Nanobody design against a TonB C-terminal domain-containing protein

The target is a TonB C-terminal domain-containing protein from Lysobacter bugurensis: MRHAPAFLLLIAALAPGLSVRAQESEYPQHMREVLEEHMRNAERHQGHPGKFAMYRRYVELDFGEGAFAREWTRRHGKRIAAPRPPLRAAGDGDPVSVNQPAPAYPPALARSGAGGTVVLVLSVDAEGAVTQVDVETSSGHAGLDAIAQATAYWWQFRPAYEHGNAVRSRVRVPVDFVPPR

The starting nanobody, numbered sequentially along its chain: QVQLVESGGGLVQAGGSLRLSCAASGRTYIIYGYGWFRQAPGKEREIVGAITLYDDKTYYADSVRGRVTISRDYAQNTVYLQMNSLKPEDTAVYYCAASLSLRVGPPLRPERYDYWGQGTQVTVSS

Co-folded model of the target and the binder:
Amino acid sequence: MRHAPAFLLLIAALAPGLSVRAQESEYPQHMREVLEEHMRNAERHQGHPGKFAMYRRYVELDFGEGAFAREWTRRHGKRIAAPRPPLRAAGDGDPVSVNQPAPAYPPALARSGAGGTVVLVLSVDAEGAVTQVDVETSSGHAGLDAIAQATAYWWQFRPAYEHGNAVRSRVRVPVDFVPPR
Amino acid sequence: QVQLVESGGGLVQAGGSLRLSCAASGRTYIIYGYGWFRQAPGKEREIVGAITLYDDKTYYADSVRGRVTISRDYAQNTVYLQMNSLKPEDTAVYYCAASLSLRVGPPLRPERYDYWGQGTQVTVSS
Repeated sequence: MRHAPAFLLLIAALAPGLSVRAQESEYPQHMREVLEEHMRNAERHQGHPGKFAMYRRYVELDFGEGAFAREWTRRHGKRIAAPRPPLRAAGDGDPVSVNQPAPAYPPALARSGAGGTVVLVLSVDAEGAVTQVDVETSSGHAGLDAIAQATAYWWQFRPAYEHGNAVRSRVRVPVDFVPPR
Repeated sequence: QVQLVESGGGLVQAGGSLRLSCAASGRTYIIYGYGWFRQAPGKEREIVGAITLYDDKTYYADSVRGRVTISRDYAQNTVYLQMNSLKPEDTAVYYCAASLSLRVGPPLRPERYDYWGQGTQVTVSS
């Protein structure tokens, strides 16, 4: 279920102390759903320290500094501190790659030696999802362009932030297909 | 512009260890990978190893496999090359390179890297 950006902005911008323990128990339904999604993403990426730390930071930005640890304990029944370096400051900044699996190389194009760079421009929403993928510059091969574009819709980013608020942005991603030798 | 600065080179006895660092600075771009290359006098520049940052997958040349490890510091935009059990044949200038492209395929070729450091000398004596 999608969450209203206005609620996220209000909580993140207006009430740092309000995003602490008491707000966890009284969050509106859509905010509880955002918390659940972030926690599931952190659980899915326990084997990747950078991605785990990023989803932890999403929870901390949206729900307060102690929220991840409390929710982890509630969900898992453990008092083991999550293994986390702190993310770099989650102030204003560019989107950060969270999950960008490489496109599969189409086998026929790989065998033919087809290669090149396709430059994608991604629209990234305030939740970090890719909502539109434009091909700015073709690789010279429609099949490589197509697989890169299709794969990019599955990518996830930490969104851009302005004054502590997640915002929509665009990201240029060159995808370089190097045929096997 | 991305600027890459290597450090940690020097003179070391055979069997010793060194840790090279590569710090990235400059305008903010998404860096998708780093490569470590080396060039001995009279030889062509060769891959030592590489890391793709979106999945932390590492790649190593056969000549150094088992003796080197690439790691990174998420907070400092820094990548490291830990080299152990060094041999005189490891004597070279070591270069850090960065890719601003998401690379499909092993990131082993130098022409696929967009920015290069100045290099740091590693000398391994008997």

All structures and effects described here come from computation, and none has been measured.

The first variant, L100P, changes a leucine in the binder's CDR3 that only grazes the target's Pro174. It scores below the starting design, which remains the template. The variant has no reliable bound pose. Since the leucine offers so little contact, the cost may come from proline restricting the backbone of the loop.

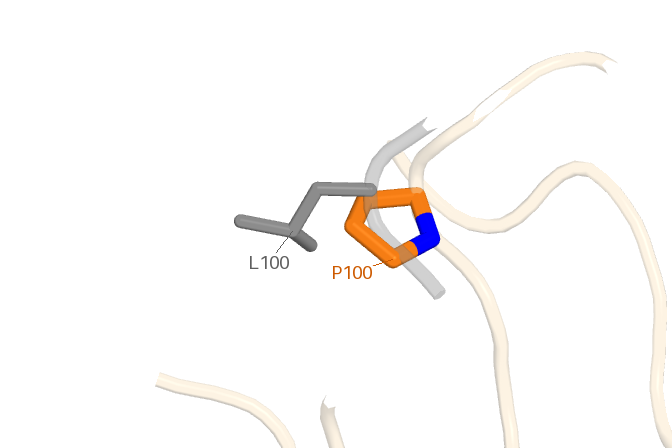
The L100P site, with no target residue near enough to draw; close-ups show old side chains in gray, new ones in orange and target residues in blue. Throughout, dashed lines are the polar contacts of just the one model drawn; some don't hold up in repeat predictions, and the text doesn't count them.

Y29S + Y32R replaces two CDR1 tyrosines. Tyr29 has no steady contact, while Tyr32 rests against the target's Gln100 and Val173. The pair is expected to enhance affinity, and this variant becomes the template. Ser29 hydrogen bonds to the target's Asp94, Arg32 keeps the Val173 contact, and the binder's unchanged Arg27 gains a salt bridge to Asp94. The binder's Pro106 also reaches Val178, though its Tyr54 loses Ala102 and its Leu102 loses Gln100. Pairing a hydroxyl and a positive charge with the aspartate plausibly explains the gain, but the two replacements cannot be credited separately.

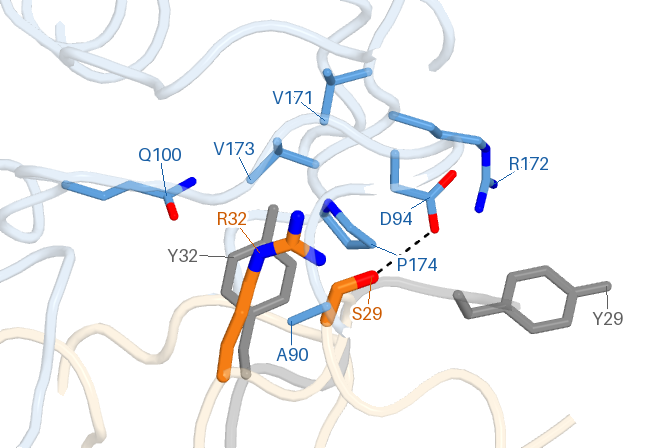
Y29S + Y32R, with target residues including Asp94, Gln100 and Val173.

S101F + P110E alters CDR3 at Ser101, which lies against the target's Pro174, and at Pro110, which makes no lasting contact. The variant falls far behind the template in the prediction, and no dependable complex emerges. The phenyl ring may be hard to accommodate, or the loop may need the rigidity of Pro110.

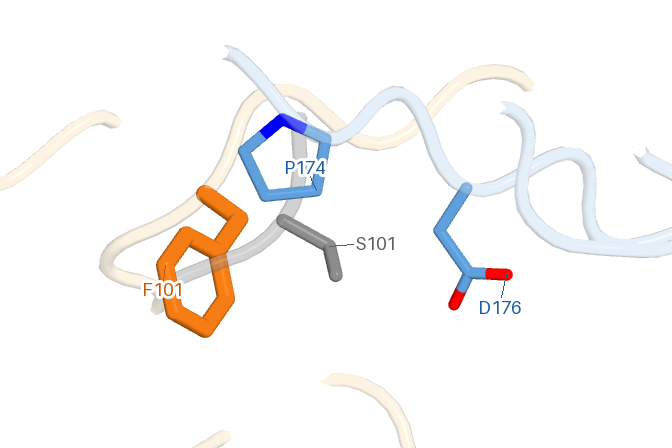
S101F beside the target's Pro174 and Asp176.

L100P + S101F changes the two neighbors that meet the target's Pro174, Leu100 lightly and Ser101 more closely. Together the replacements are predicted to be harmless but no better, so the template stays. Pro100 still only skims Pro174, while Phe101 spreads across the target's Thr117, Pro174 and Asp176, and the binder's Leu108 picks up Asp176. The ring can evidently fit in this setting, although its wider contact brings no net gain.

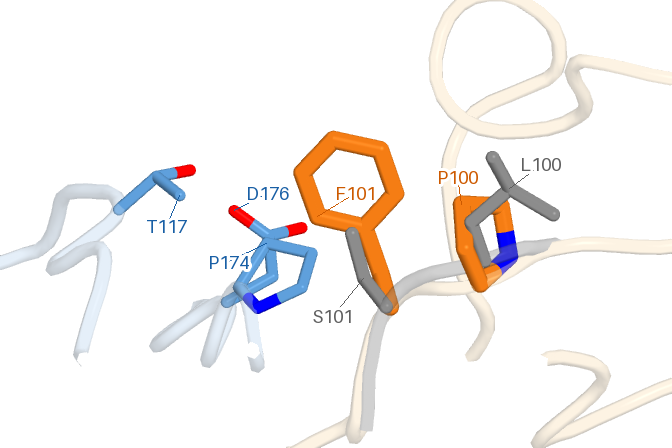
L100P + S101F with the target's Thr117, Pro174 and Asp176.

Y54S + S101P + G105I involves Tyr54 in CDR2, now resting on the target's Gln100, along with Ser101 at Pro174 and Gly105 at the fringe of Val178. The combination is predicted to be very harmful and yields no trustworthy pose. Serine removes an aromatic contact, while proline and isoleucine both restrict the backbone near the CDR3 residues that hydrogen bond to a target strand. Any of these could be responsible.

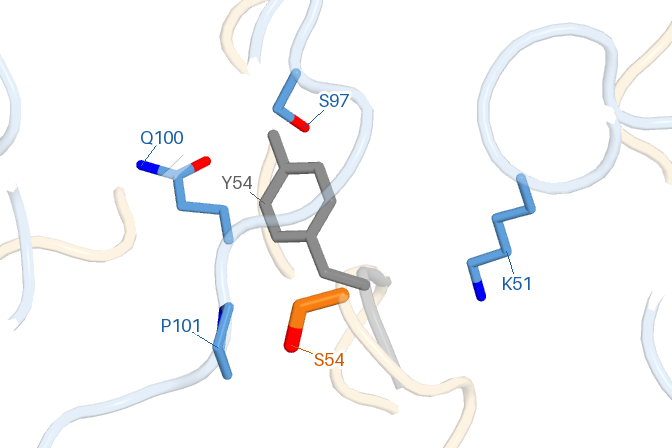
Y54S near the target's Gln100 and Pro101, with the variant overlaid on the template's pose.

Y54S + L102Y + G105I changes Tyr54 and Gly105 in the same way and also replaces the binder's Leu102. That leucine sits against the target's Ala102 and Trp155, and its backbone hydrogen bonds to the backbone of Pro174 and Asp176. This variant scores far below the template, with its placement left uncertain. A larger, more polar tyrosine may fit the leucine's hydrophobic site poorly, but the two replacements shared with the previous variant are equally suspect.

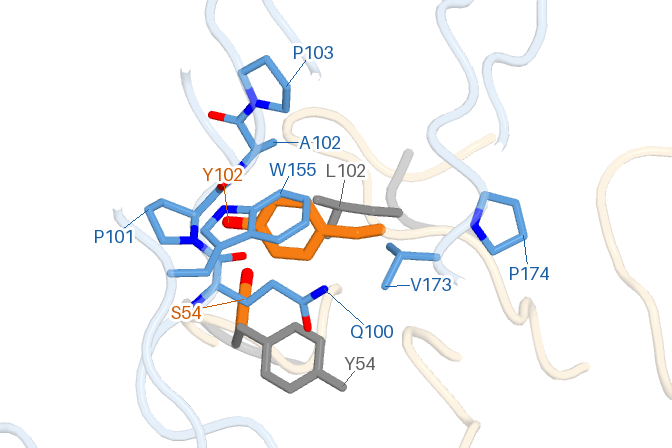
Y54S + L102Y overlaid on the template's pose, near the target's Gln100, Ala102, Trp155 and Pro174.

In S101F + R103T, the binder gives up Ser101, its contact with the target's Pro174, and Arg103, which forms a salt bridge with Asp176. The variant is predicted to bind much more weakly, and its pose is unresolved. Either replacement could be the cause, though both variants so far that put Phe101 next to Leu100 have fared badly.

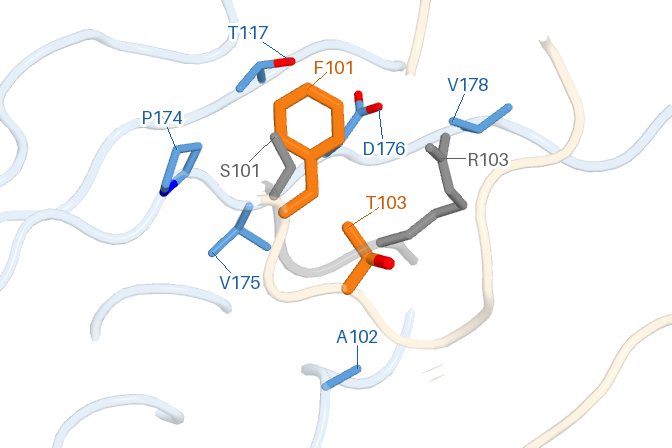
S101F + R103T overlaid on the template's pose, with target residues including Thr117, Pro174 and Asp176.

P106I replaces a CDR3 proline that lies against the target's Val178 and Pro180. This single replacement is expected to reduce affinity sharply, leaving no convincing bound arrangement. Isoleucine is also hydrophobic, so nonpolar character alone seems insufficient here. The proline ring probably helps shape the loop where it leaves the target strand.

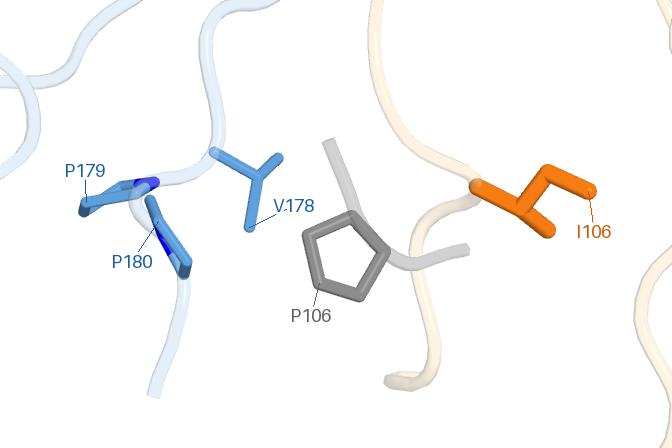
P106I overlaid on the template's pose, beside the target's Val178, Pro179 and Pro180.

L100Y + S101P + L102W rewrites three consecutive CDR3 residues. Leu100 and Ser101 meet the target's Pro174, and Leu102 contacts Ala102 and Trp155 while pairing with the strand backbone. The result comes out far behind in the prediction, without a credible pose. Two large rings flanking a proline may crowd the site or distort the backbone pairing, and their individual effects cannot be separated.

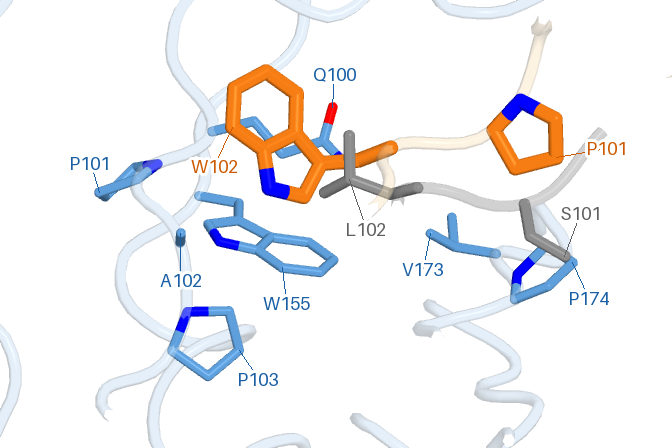
S101P + L102W among target residues including Ala102, Trp155 and Pro174.

S29L + D56Q replaces Ser29, the hydrogen bond partner of the target's Asp94, and Asp56 in CDR2, which has no steady contact in the template. The pair is predicted to be harmful. Leu29 merely brushes the target's Val96, and Gln56 finds no partner. Trading a hydrogen bond for a marginal hydrophobic contact is the likelier cause, although an effect at position 56 is not excluded.

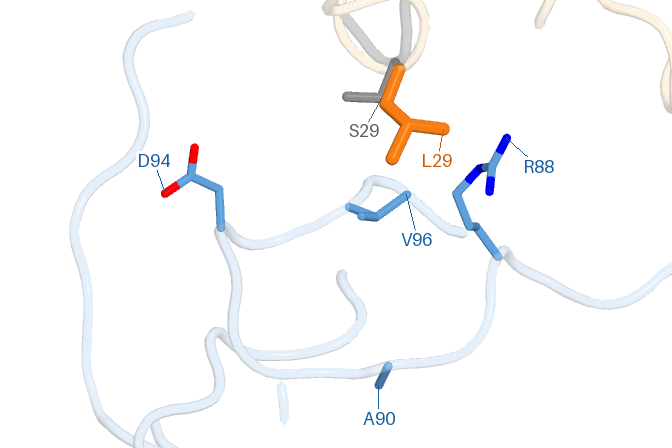
S29L near the target's Asp94 and Val96.

R27S + S29E changes both CDR1 residues that hold the target's Asp94, Arg27 by a salt bridge and Ser29 by a hydrogen bond. The variant scores below the template. Its pose shifts, Ser27 has no stable contact, and Glu29 lies against the target's Val96. Removing a positive charge and adding a negative one probably makes the loop a poor match for the aspartate.

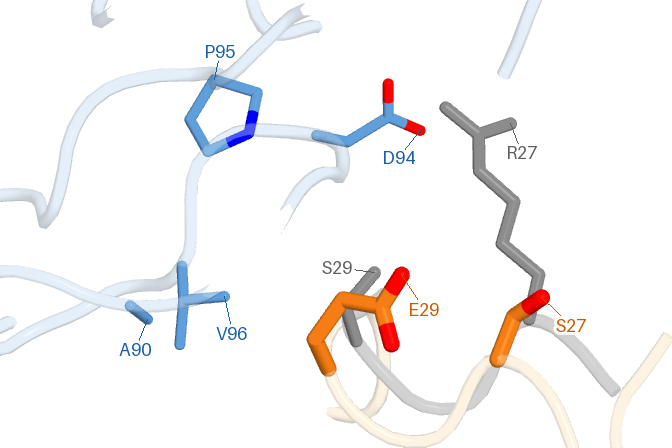
R27S + S29E with the target's Asp94, Pro95 and Val96.

S101F alone replaces the serine against the target's Pro174 and leaves Leu100 in place. A large loss of affinity is predicted, with no well-defined complex. Phe101 is therefore enough to account for the results of S101F + P110E and S101F + R103T, which say little about their second replacements. The contrast with L100P + S101F suggests that Pro100 shapes the loop or frees space so that the ring can fit.

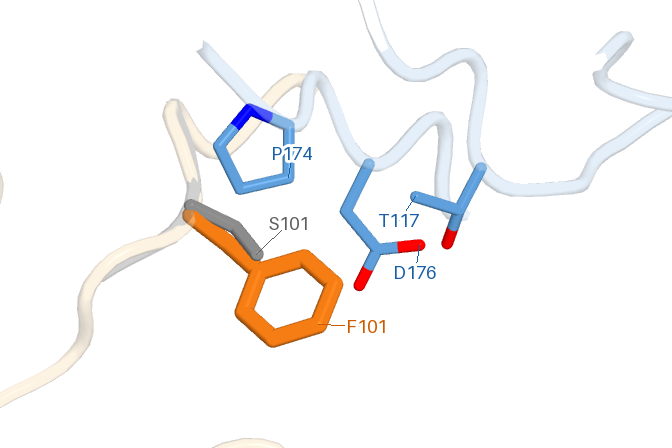
S101F with the target's Thr117, Pro174 and Asp176.

R103T alone removes the CDR3 arginine that forms a salt bridge with the target's Asp176. The variant is predicted to bind much more tightly and becomes the template. Thr103 makes only glancing contact with Asp176 and Val178. Elsewhere, the binder's Tyr54 regains the target's Ala102, its Leu102 regains Gln100, and its Arg112 reaches Val178 as Pro106 loses that contact. Threonine favors an extended backbone, so it may steady the strand pairing made by its neighbors Leu102 and Val104. The lost salt bridge may also be redundant, since Arg112 pairs with Asp176 from the starting design.

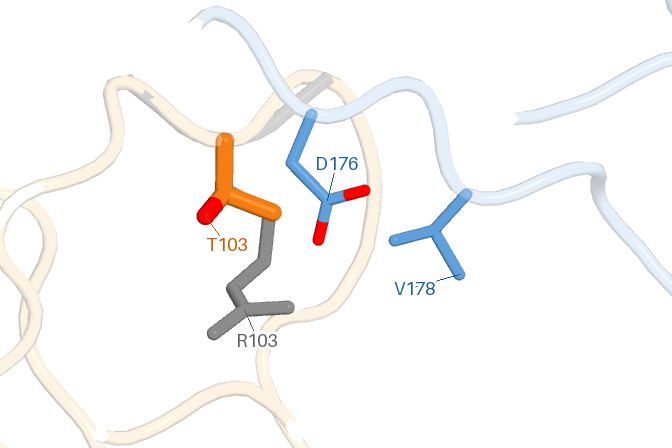
R103T beside the target's Asp176 and Val178.

R27F + L100W puts aromatic side chains in place of Arg27, paired with the target's Asp94, and Leu100, at the edge of Pro174. These replacements are expected to reduce affinity greatly. The pose moves, Phe27 has no steady partner, and Trp100 presses against Pro174. New contacts also form from the binder's Ser29 to Val96, Arg32 to Gln100 and Pro106 to Val178. They apparently fail to offset the lost salt bridge, the bulk of the tryptophan, or both.

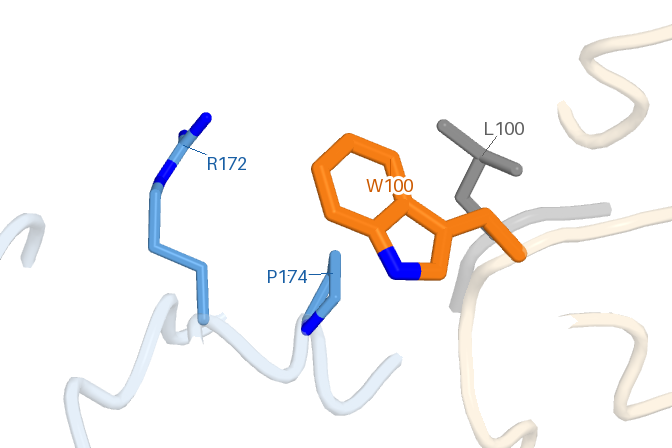
L100W with the target's Arg172 and Pro174.

L100Y + S101Q enlarges Leu100 and Ser101, the two binder residues beside the target's Pro174. The variant scores far below the template and cannot be placed with confidence. Every variant with an aromatic residue at position 100 has done poorly, which suggests limited room there, though each also carries another replacement.

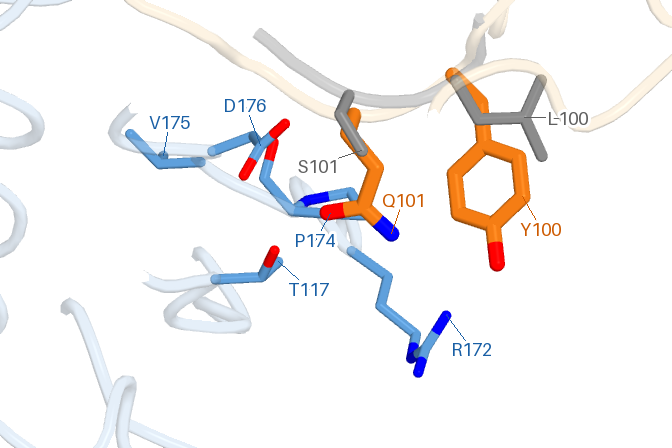
L100Y + S101Q overlaid on the template's pose, near the target's Thr117, Arg172, Pro174 and Asp176.

Y54N + L100P + S101F replaces Tyr54, which rests on the target's Ala102, together with Leu100 and Ser101 at Pro174. It comes out ahead in the prediction and is carried forward as the template. Asn54 lies against the target's Gln100 and hydrogen bonds to its backbone. Phe101 again covers Thr117, Pro174 and Asp176, with Pro100 barely involved. The binder's Arg32 gains a hydrogen bond to the backbone of Arg172 and its Leu102 adds Val175, while Arg112 loses Val178. Because L100P + S101F was neutral earlier, the asparagine's short polar amide is a plausible source of the gain. However, the template now carries Thr103, so the pair may contribute too.

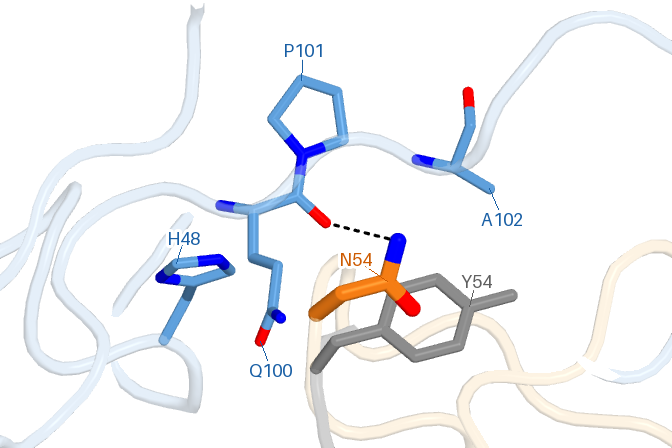
Y54N with the target's His48, Gln100, Pro101 and Ala102.

S29Y + P100L + T103Q replaces Ser29, hydrogen bonded to the target's Asp94, and two residues with little direct contact, Pro100 near Pro174 and Thr103 near Asp176 and Val178. The variant is predicted to bind far more weakly, and the template is kept. Tyr29 rests on the target's Val96, while Leu100 and Gln103 hardly engage the target. Asn54 loses its hold on Gln100, and Arg32 trades the Arg172 backbone for a hydrogen bond to Gln100. Losing the serine's hydrogen bond, putting leucine back beside Phe101 and giving up threonine could each contribute.

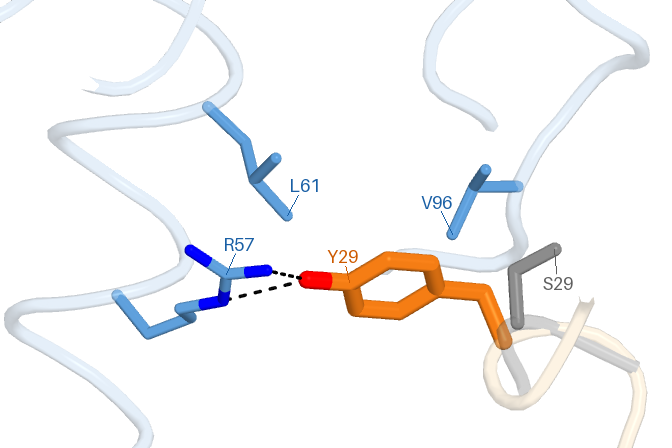
S29Y near the target's Arg57, Leu61 and Val96, with the template overlaid on the variant's pose.

The best design carries Y29S + Y32R + Y54N + L100P + S101F + R103T. It has a confidently modelled interface and is predicted to bind much more tightly than the starting nanobody. Its sequence is: QVQLVESGGGLVQAGGSLRLSCAASGRTSIIRGYGWFRQAPGKEREIVGAITLNDDKTYYADSVRGRVTISRDYAQNTVYLQMNSLKPEDTAVYYCAASPFLTVGPPLRPERYDYWGQGTQVTVSS

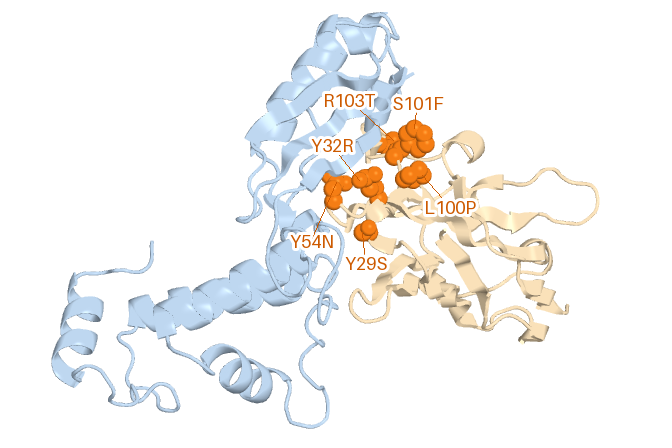
The final complex, with the target in pale blue, the binder in pale orange and side chains that differ from the start as orange spheres.

The predictions favor a binder whose CDR3 pairs backbone to backbone with the target strand from Pro174 to Val178. Aliphatic side chains carry this segment: Leu102 against the target's Gln100, Ala102, Trp155 and Val175, and the never-varied Val104 against Pro103, Tyr105 and Phe177. Between them, threonine is strongly preferred to arginine at binder position 103, with Arg109 and Arg112 supplying positive charge to the target's Asp176. Pro106 is worth keeping, and Phe101 is favored only in company with Pro100.

Around this core, the predictions favor polar partners: Arg27 and a small hydroxyl at position 29 for the target's Asp94, Arg32 for the backbone of Arg172, and Asn54 for the backbone of Gln100. The binder's framework Tyr74 adds a contact with His48. They disfavor Phe101 beside Leu100 and isoleucine at 106. On weaker evidence, drawn from combined replacements, they also argue against aromatic residues at binder positions 100 and 102, proline at 101, isoleucine at 105, bulky or acidic residues at 29, and removal of the charge at 27.